Editing a nanobody against an archaeal MIP18 family-like protein

The target was a MIP18 family-like domain-containing protein from a Euryarchaeota archaeon, or possibly one domain of it: MKEAHRLLRDRTDPHGYPIRSEDILKSIVITDEGGVSLRVRPRMPHCPCCLFDLSLLSKEFLSSDAIKSVEILVVEIPGASDWNNALSISSSGL

The starting binder was a 119-residue nanobody: QLQLVESGGGLVQPGGSLRLSCEASGFTSSFRFDYWYRQAPGKQRELVAFITSSGNTYYADSVKGRFTISRDNAKNTVYLQMNSLRPEDTAIYYCVTLPAEPGGIDMYWGKGTPVTVSS

Structure prediction before any mutation:
Amino acid sequence: MKEAHRLLRDRTDPHGYPIRSEDILKSIVITDEGGVSLRVRPRMPHCPCCLFDLSLLSKEFLSSDAIKSVEILVVEIPGASDWNNALSISSSGL
Amino acid sequence: QLQLVESGGGLVQPGGSLRLSCEASGFTSSFRFDYWYRQAPGKQRELVAFITSSGNTYYADSVKGRFTISRDNAKNTVYLQMNSLRPEDTAIYYCVTLPAEPGGIDMYWGKGTPVTVSS
Repeated sequence: MKEAHRLLRDRTDPHGYPIRSEDILKSIVITDEGGVSLRVRPRMPHCPCCLFDLSLLSKEFLSSDAIKSVEILVVEIPGASDWNNALSISSSGL
Repeated sequence: QLQLVESGGGLVQPGGSLRLSCEASGFTSSFRFDYWYRQAPGKQRELVAFITSSGNTYYADSVKGRFTISRDNAKNTVYLQMNSLRPEDTAIYYCVTLPAEPGGIDMYWGKGTPVTVSS
């Protein structure tokens, strides 16, 4: 539980914006079973580095023994489904 | 290993047209995002256009209506059709590809192809 909040606490996106800002992190759900679910609106929705960074965040969560599953969903931007398909593909090998 | 090679740049008069190509080799994923960036001397790189895995496109305001991005997945090639060229379009043009594969998303840049628009 505390591990997911610790990983987000000081994390910024590739442009220096805090990931925990209300403009970016729209929701977080953490279960007692170690599930983490985020809904994220990238501040720079057309930036390739932001998509790359979300894939890294998913890997960082899963590197913790306390976190058993991760879902990062992109919301509120045009083309969110393409981003979510890419993130789903990238996480399938983790 | 993935390599991106741009071609089609050159010298052209204002109002002219060029078609840039970006061919990927060593590439194994068909699910990807492709971008064109440009950088003029003394300026920061700027996004020109991108095309998503499903074919959705975006254009910078400065090029809308004049430039068209497209992709031929069978040839692993991304194109930028540049019409009604202006001197301010002078820059080195770079293609960028983000393939999505199990285990990660990576980012690759081409070496660049110079475009000069001058009378």

The site was mostly helical. Target residues P48, L51, F52, W83, A86 and I89 offered a hydrophobic surface, which the binder covered with side chains including F33 in CDR1 and L98 and I105 in CDR3. CDR2 hydrogen-bonded to target D82, and two CDR3 glycines made backbone hydrogen bonds with target S90. Numbering here is sequential along each chain and follows no antibody scheme. All structures and outcomes were computed rather than measured, so changes in binding reflect how a structure prediction model rated each interface.

The first candidate carried T52->N + N56->S in CDR2, where both original residues hydrogen-bonded to target D82. It ranked better and became the parent sequence, the base for further edits. Binder N52 still rested against target D82, binder S56 had no lasting contact, and binder I105 gained a contact with target L87. Apparently the acid did not need all of its original hydrogen-bond partners.

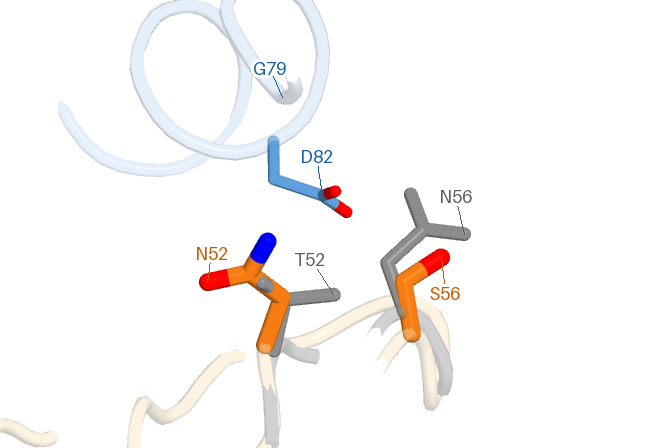
T52->N + N56->S near target G79 and D82, with old side chains in gray, new ones in orange and target residues in blue. The close-ups each come from a single predicted structure, whose polar contacts are dashed; a bond that most other predictions lack is treated as absent in the text.

Next came F31->Y + S54->F + L98->F, spanning all three CDRs. Binder F31 had touched target N85 and I89, S54 had hydrogen-bonded to target D82, and L98 had lain against target P48 and L51. Predicted binding was far weaker. The model could not place the binder reliably, leaving no new contacts to read. Phenylalanine lacks serine's hydroxyl and is bulkier than leucine, so a lost bond or crowding may have contributed.

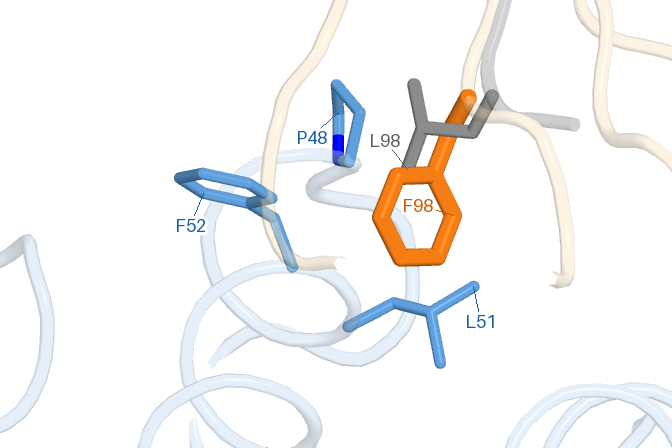
L98->F laid onto the parent's pose, with target P48, L51 and F52.

P102->R + G103->S + G104->L rewrote part of CDR3. The proline had only grazed the target, while both glycines bonded to the backbone of target S90, and G103 also to target K59. This candidate ranked far worse and had no dependable pose. Glycine permits close approach and unusual backbone angles, which this turn may have needed.

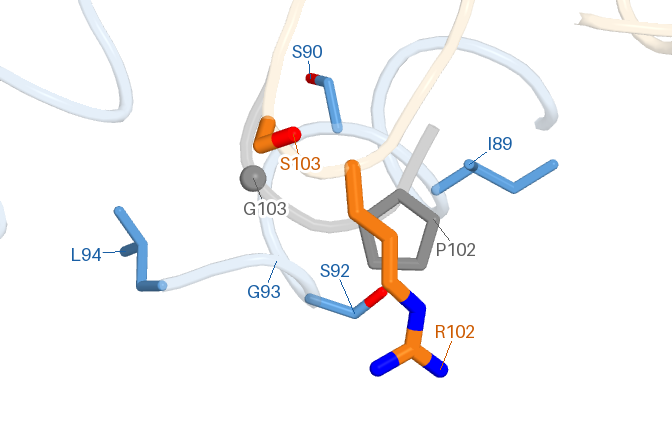
G103->S + P102->R beside target I89, S90, S92, G93 and L94.

L98->V + E101->T + P102->M changed the binder leucine on target P48 and L51, plus two CDR3 residues that brushed target I89 and S90. The result was a poorer predicted binder. The shorter V98 hardly reached its partners, and although M102 met target G93, both binder glycines lost their bonds to target S90. Binder M107 also left target F52. Looser packing or the loss of proline's hold on the loop could explain the drop.

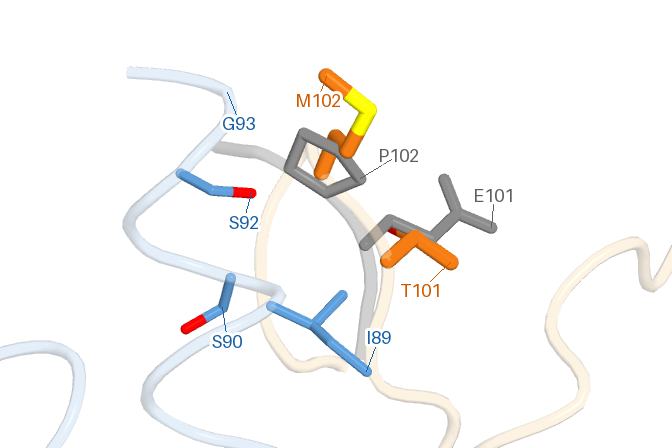
P102->M + E101->T with target I89, S90, S92 and G93.

Another CDR3 candidate was A100->G + I105->L. Binder A100 had sat on target A86, and I105 among target L51, S55, A86, L87 and S90. It ranked far worse, and its placement was uncertain. Removing a methyl group and moving a side-chain branch look like mild edits, but together they may have loosened the loop and spoiled a close fit.

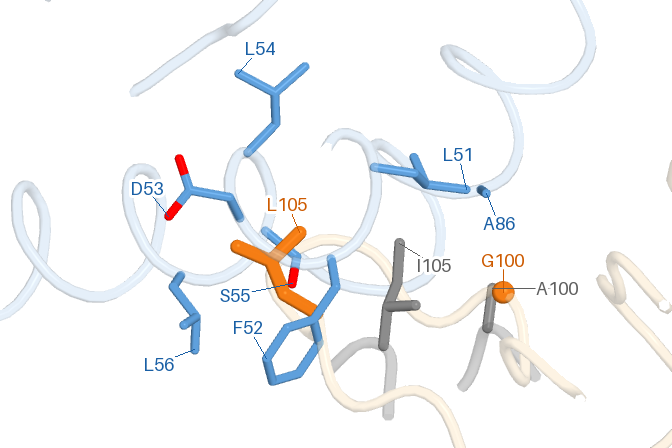
I105->L + A100->G laid onto the parent's pose, near target L51, F52, S55 and A86.

Y58->H + E101->Y altered a CDR2 residue lying against target H46 and a CDR3 residue skimming target I89 and S90. Predicted binding was stronger, and both edits joined the parent sequence. The new residues touched the target much as the old ones had, while binder I105 lost its contact with target L87. These contacts did not explain the gain.

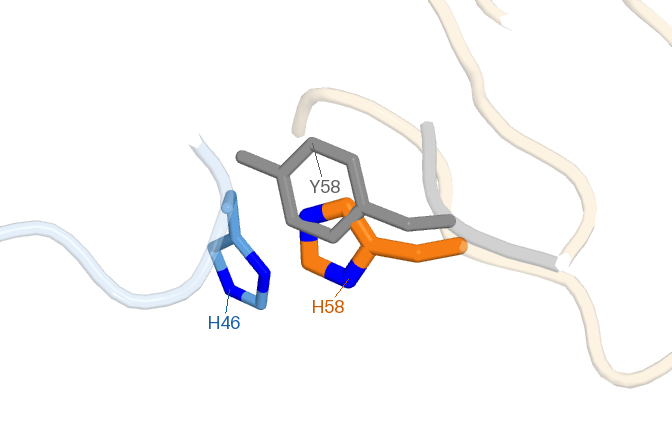
Y58->H next to target H46.

In F33->T + S53->L + L98->F, the original binder F33 had contacted target L51, D82, W83 and A86. Binder S53 had hydrogen-bonded to target D82, and L98 had covered target P48 and L51. This was a far poorer predicted binder, with no trustworthy pose. Losing the central aromatic ring was a plausible cause, though L98->F had also appeared in an earlier steep drop.

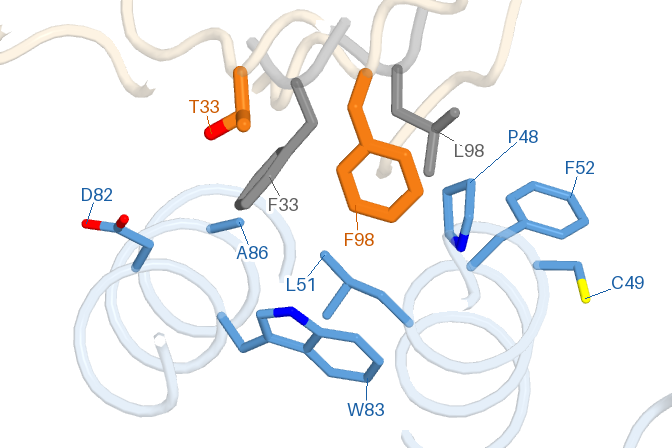
L98->F + F33->T among target P48, L51, F52, D82, W83 and A86.

F33->Q + Y35->F + P102->A edited that same ring, its CDR1 neighbor on target P48, and the lightly engaged CDR3 proline. The candidate ranked far worse, and the model again settled on no clear arrangement. Both polar replacements of binder F33 thus accompanied large losses, suggesting that the patch around target L51 and W83 favored a broad hydrophobic partner, although neither was tested alone.

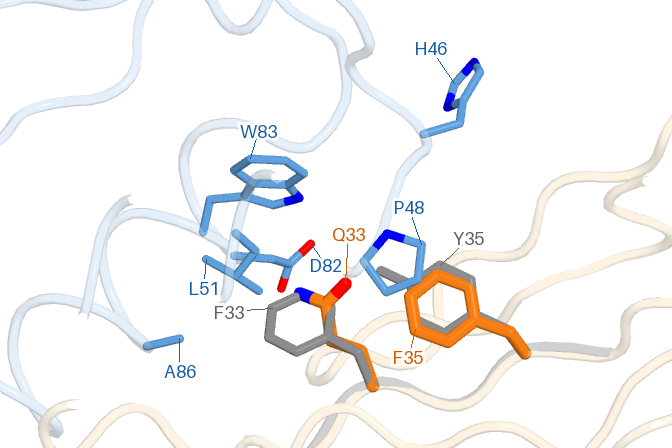
F33->Q + Y35->F laid onto the parent's pose, with target H46, P48, L51, D82, W83 and A86.

F31->N + H58->Y replaced the binder ring on target N85, A86 and I89 and restored the tyrosine beside target H46. Predicted binding was about the same, so the parent sequence stayed. Binder N31 kept only the contact with target I89, and Y58 leaned on target H46. Position 31 seemed able to do without a ring.

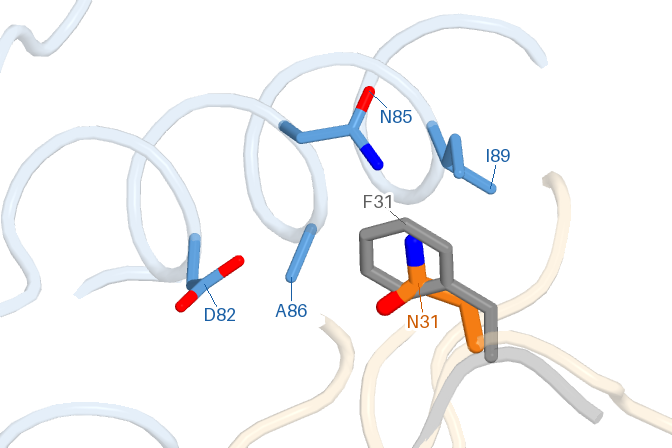
F31->N near target D82, N85, A86 and I89.

F31->M + H58->Y revisited the same two binder residues and their contacts. It too ranked about level with the parent sequence and was not kept. Methionine preserved the packing on target N85, A86 and I89, and tyrosine again met target H46. Since asparagine had fared similarly, that extra packing probably counted for little.

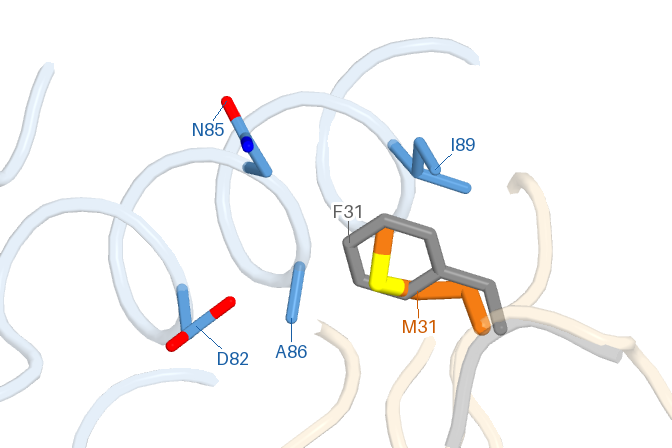
F31->M near target D82, N85, A86 and I89.

F31->Y + F50->N + S53->P changed the same CDR1 ring, along with binder F50, which lay on target H46, and S53, which hydrogen-bonded to target D82. It was a better predicted binder and became the parent sequence. Y31 retained the ring's packing and added hydrogen bonds to target N85 and to both the side chain and backbone of target D82. Binder P53 pressed against that aspartate, binder N52 lost a hydrogen bond to it, and N50 scarcely reached target H46. The tyrosine hydroxyl may have outweighed these losses, and proline may have steadied CDR2, but the effects could not be separated.

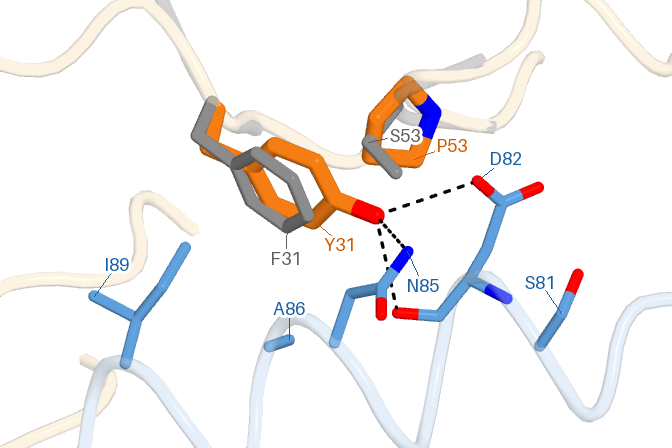
F31->Y + S53->P with target S81, D82, N85, A86 and I89.

N52->H + L98->I involved the binder asparagine resting on target D82 and the leucine on target P48 and L51. It ranked worse. H52 reached target G79 and hydrogen-bonded to target D82, but binder S54 lost its backbone bond to that acid, and I98 no longer touched target L51. The new contacts may have come at the expense of more useful ones.

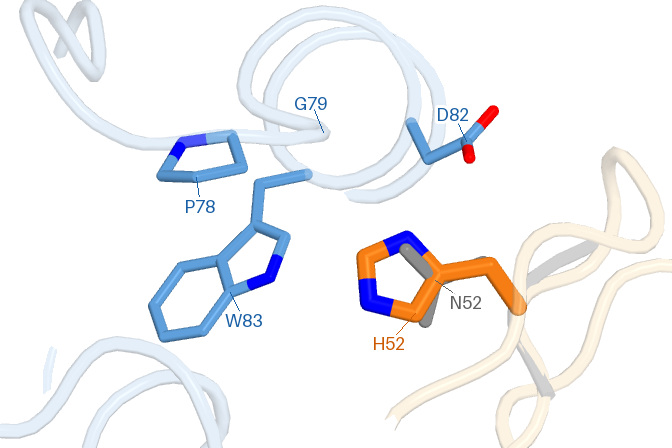
N52->H beside target P78, G79, D82 and W83.

Y35->F + I105->F removed a hydroxyl from the binder ring on target P48 and enlarged the residue facing target L51, S55, A86 and S90. Predicted binding was weaker. F35 stayed on target P48, and F105 added target F52 and L87, so lost packing did not account for the result. The larger ring may have fitted awkwardly, or the hydroxyl may have supported the binder's own structure.

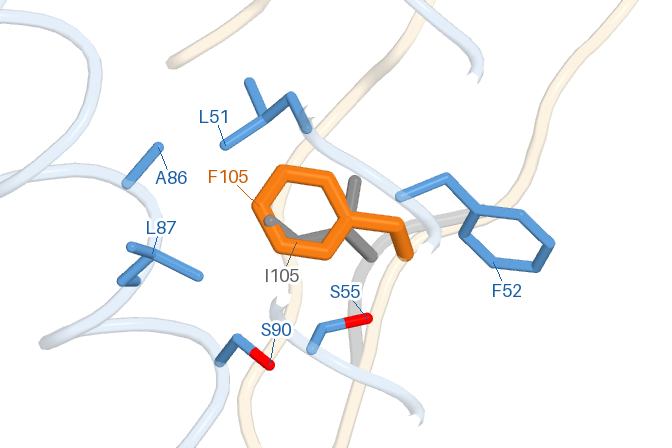
I105->F among target L51, F52, S55, A86, L87 and S90.

A100->W + G104->T + I105->T changed the CDR3 alanine on target A86 and I89, a glycine bonded to target S90, and the same isoleucine. This was a poorer predicted binder. W100 took over the isoleucine's partners, binder T105 and L98 touched target F52, and T104 lost the backbone bond. The loop seemed to have rearranged around the tryptophan without matching its earlier fit.

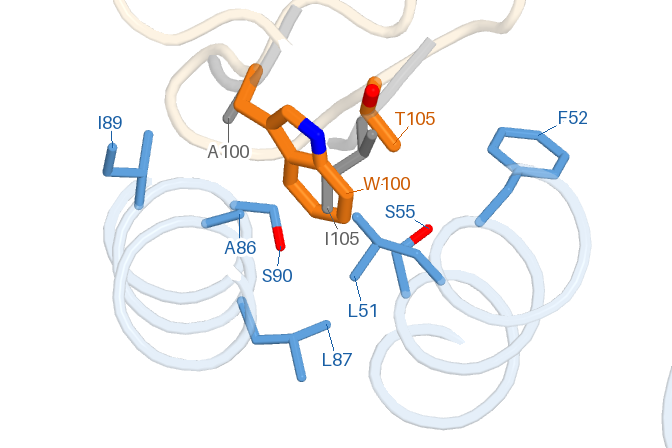
A100->W + I105->T with target L51, F52, S55, A86, L87, I89 and S90.

H58->S + G104->L replaced the binder histidine against target H46 and that same glycine. It ranked worse. S58 gained a hydrogen bond to target H46, but L104 lost the backbone bond to target S90, and binder M107 came away from target F52. Every candidate that replaced binder G104 had fallen behind, making that edit the likelier cause.

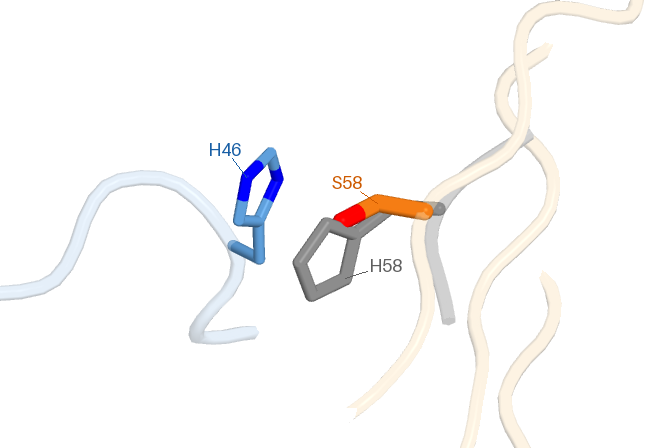
H58->S next to target H46.

Y31->S + P53->S exchanged the binder tyrosine bonded to target D82 and N85, and the proline touching target D82. Predicted binding was essentially unchanged, and the parent sequence was retained. S31 made only glancing contact, while S53 regained its hydrogen bond to target D82. One way of engaging the acid may have compensated for the other.

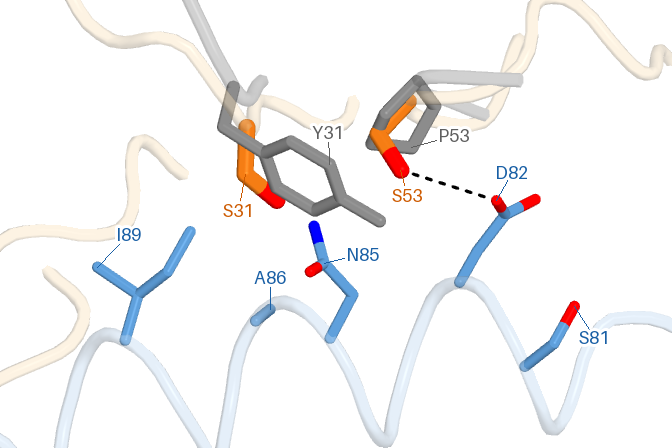
Y31->S + P53->S with target S81, D82, N85, A86 and I89.

The best design overall carried F31->Y + F50->N + T52->N + S53->P + N56->S + Y58->H + E101->Y. It ranked far better than the start and had a confidently predicted interface. Its sequence was: QLQLVESGGGLVQPGGSLRLSCEASGFTSSYRFDYWYRQAPGKQRELVANINPSGSTHYADSVKGRFTISRDNAKNTVYLQMNSLRPEDTAIYYCVTLPAYPGGIDMYWGKGTPVTVSS

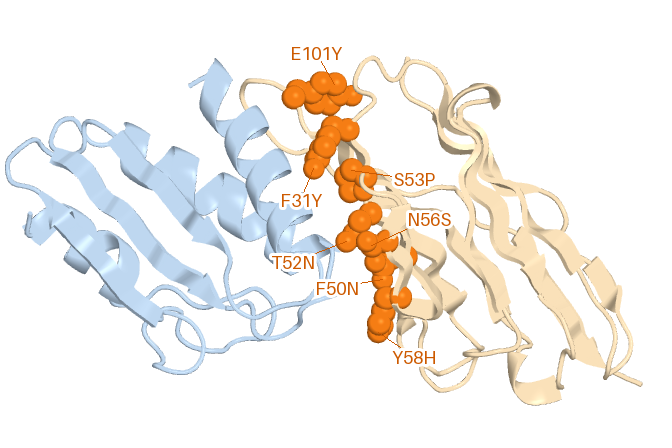
The whole final complex, with the target in pale blue, the binder in pale orange and side chains that differ from the start as orange spheres.

Against this target, the predictions favored closely fitted hydrophobic side chains on the binder: an aromatic F33 over target L51 and W83, L98 on target P48 and L51, a small A100 on target A86, and I105 spanning target L51 and S90. Binder Y35, Y37 and M107 completed the cover of target P48. They also favored binder glycines at 103 and 104 for backbone bonds to target S90, and hydrogen-bond donors for target D82, supplied by binder S54 together with Y31 or S53. Binder positions 31 and 58 tolerated some variety.

Because the edits came in groups, the things to avoid remain inferences. The predictions disfavored polar residues at binder position 33, bulk at 54 or 100, any of the tested side chains at 104, and even conservative-looking replacements of L98 or I105.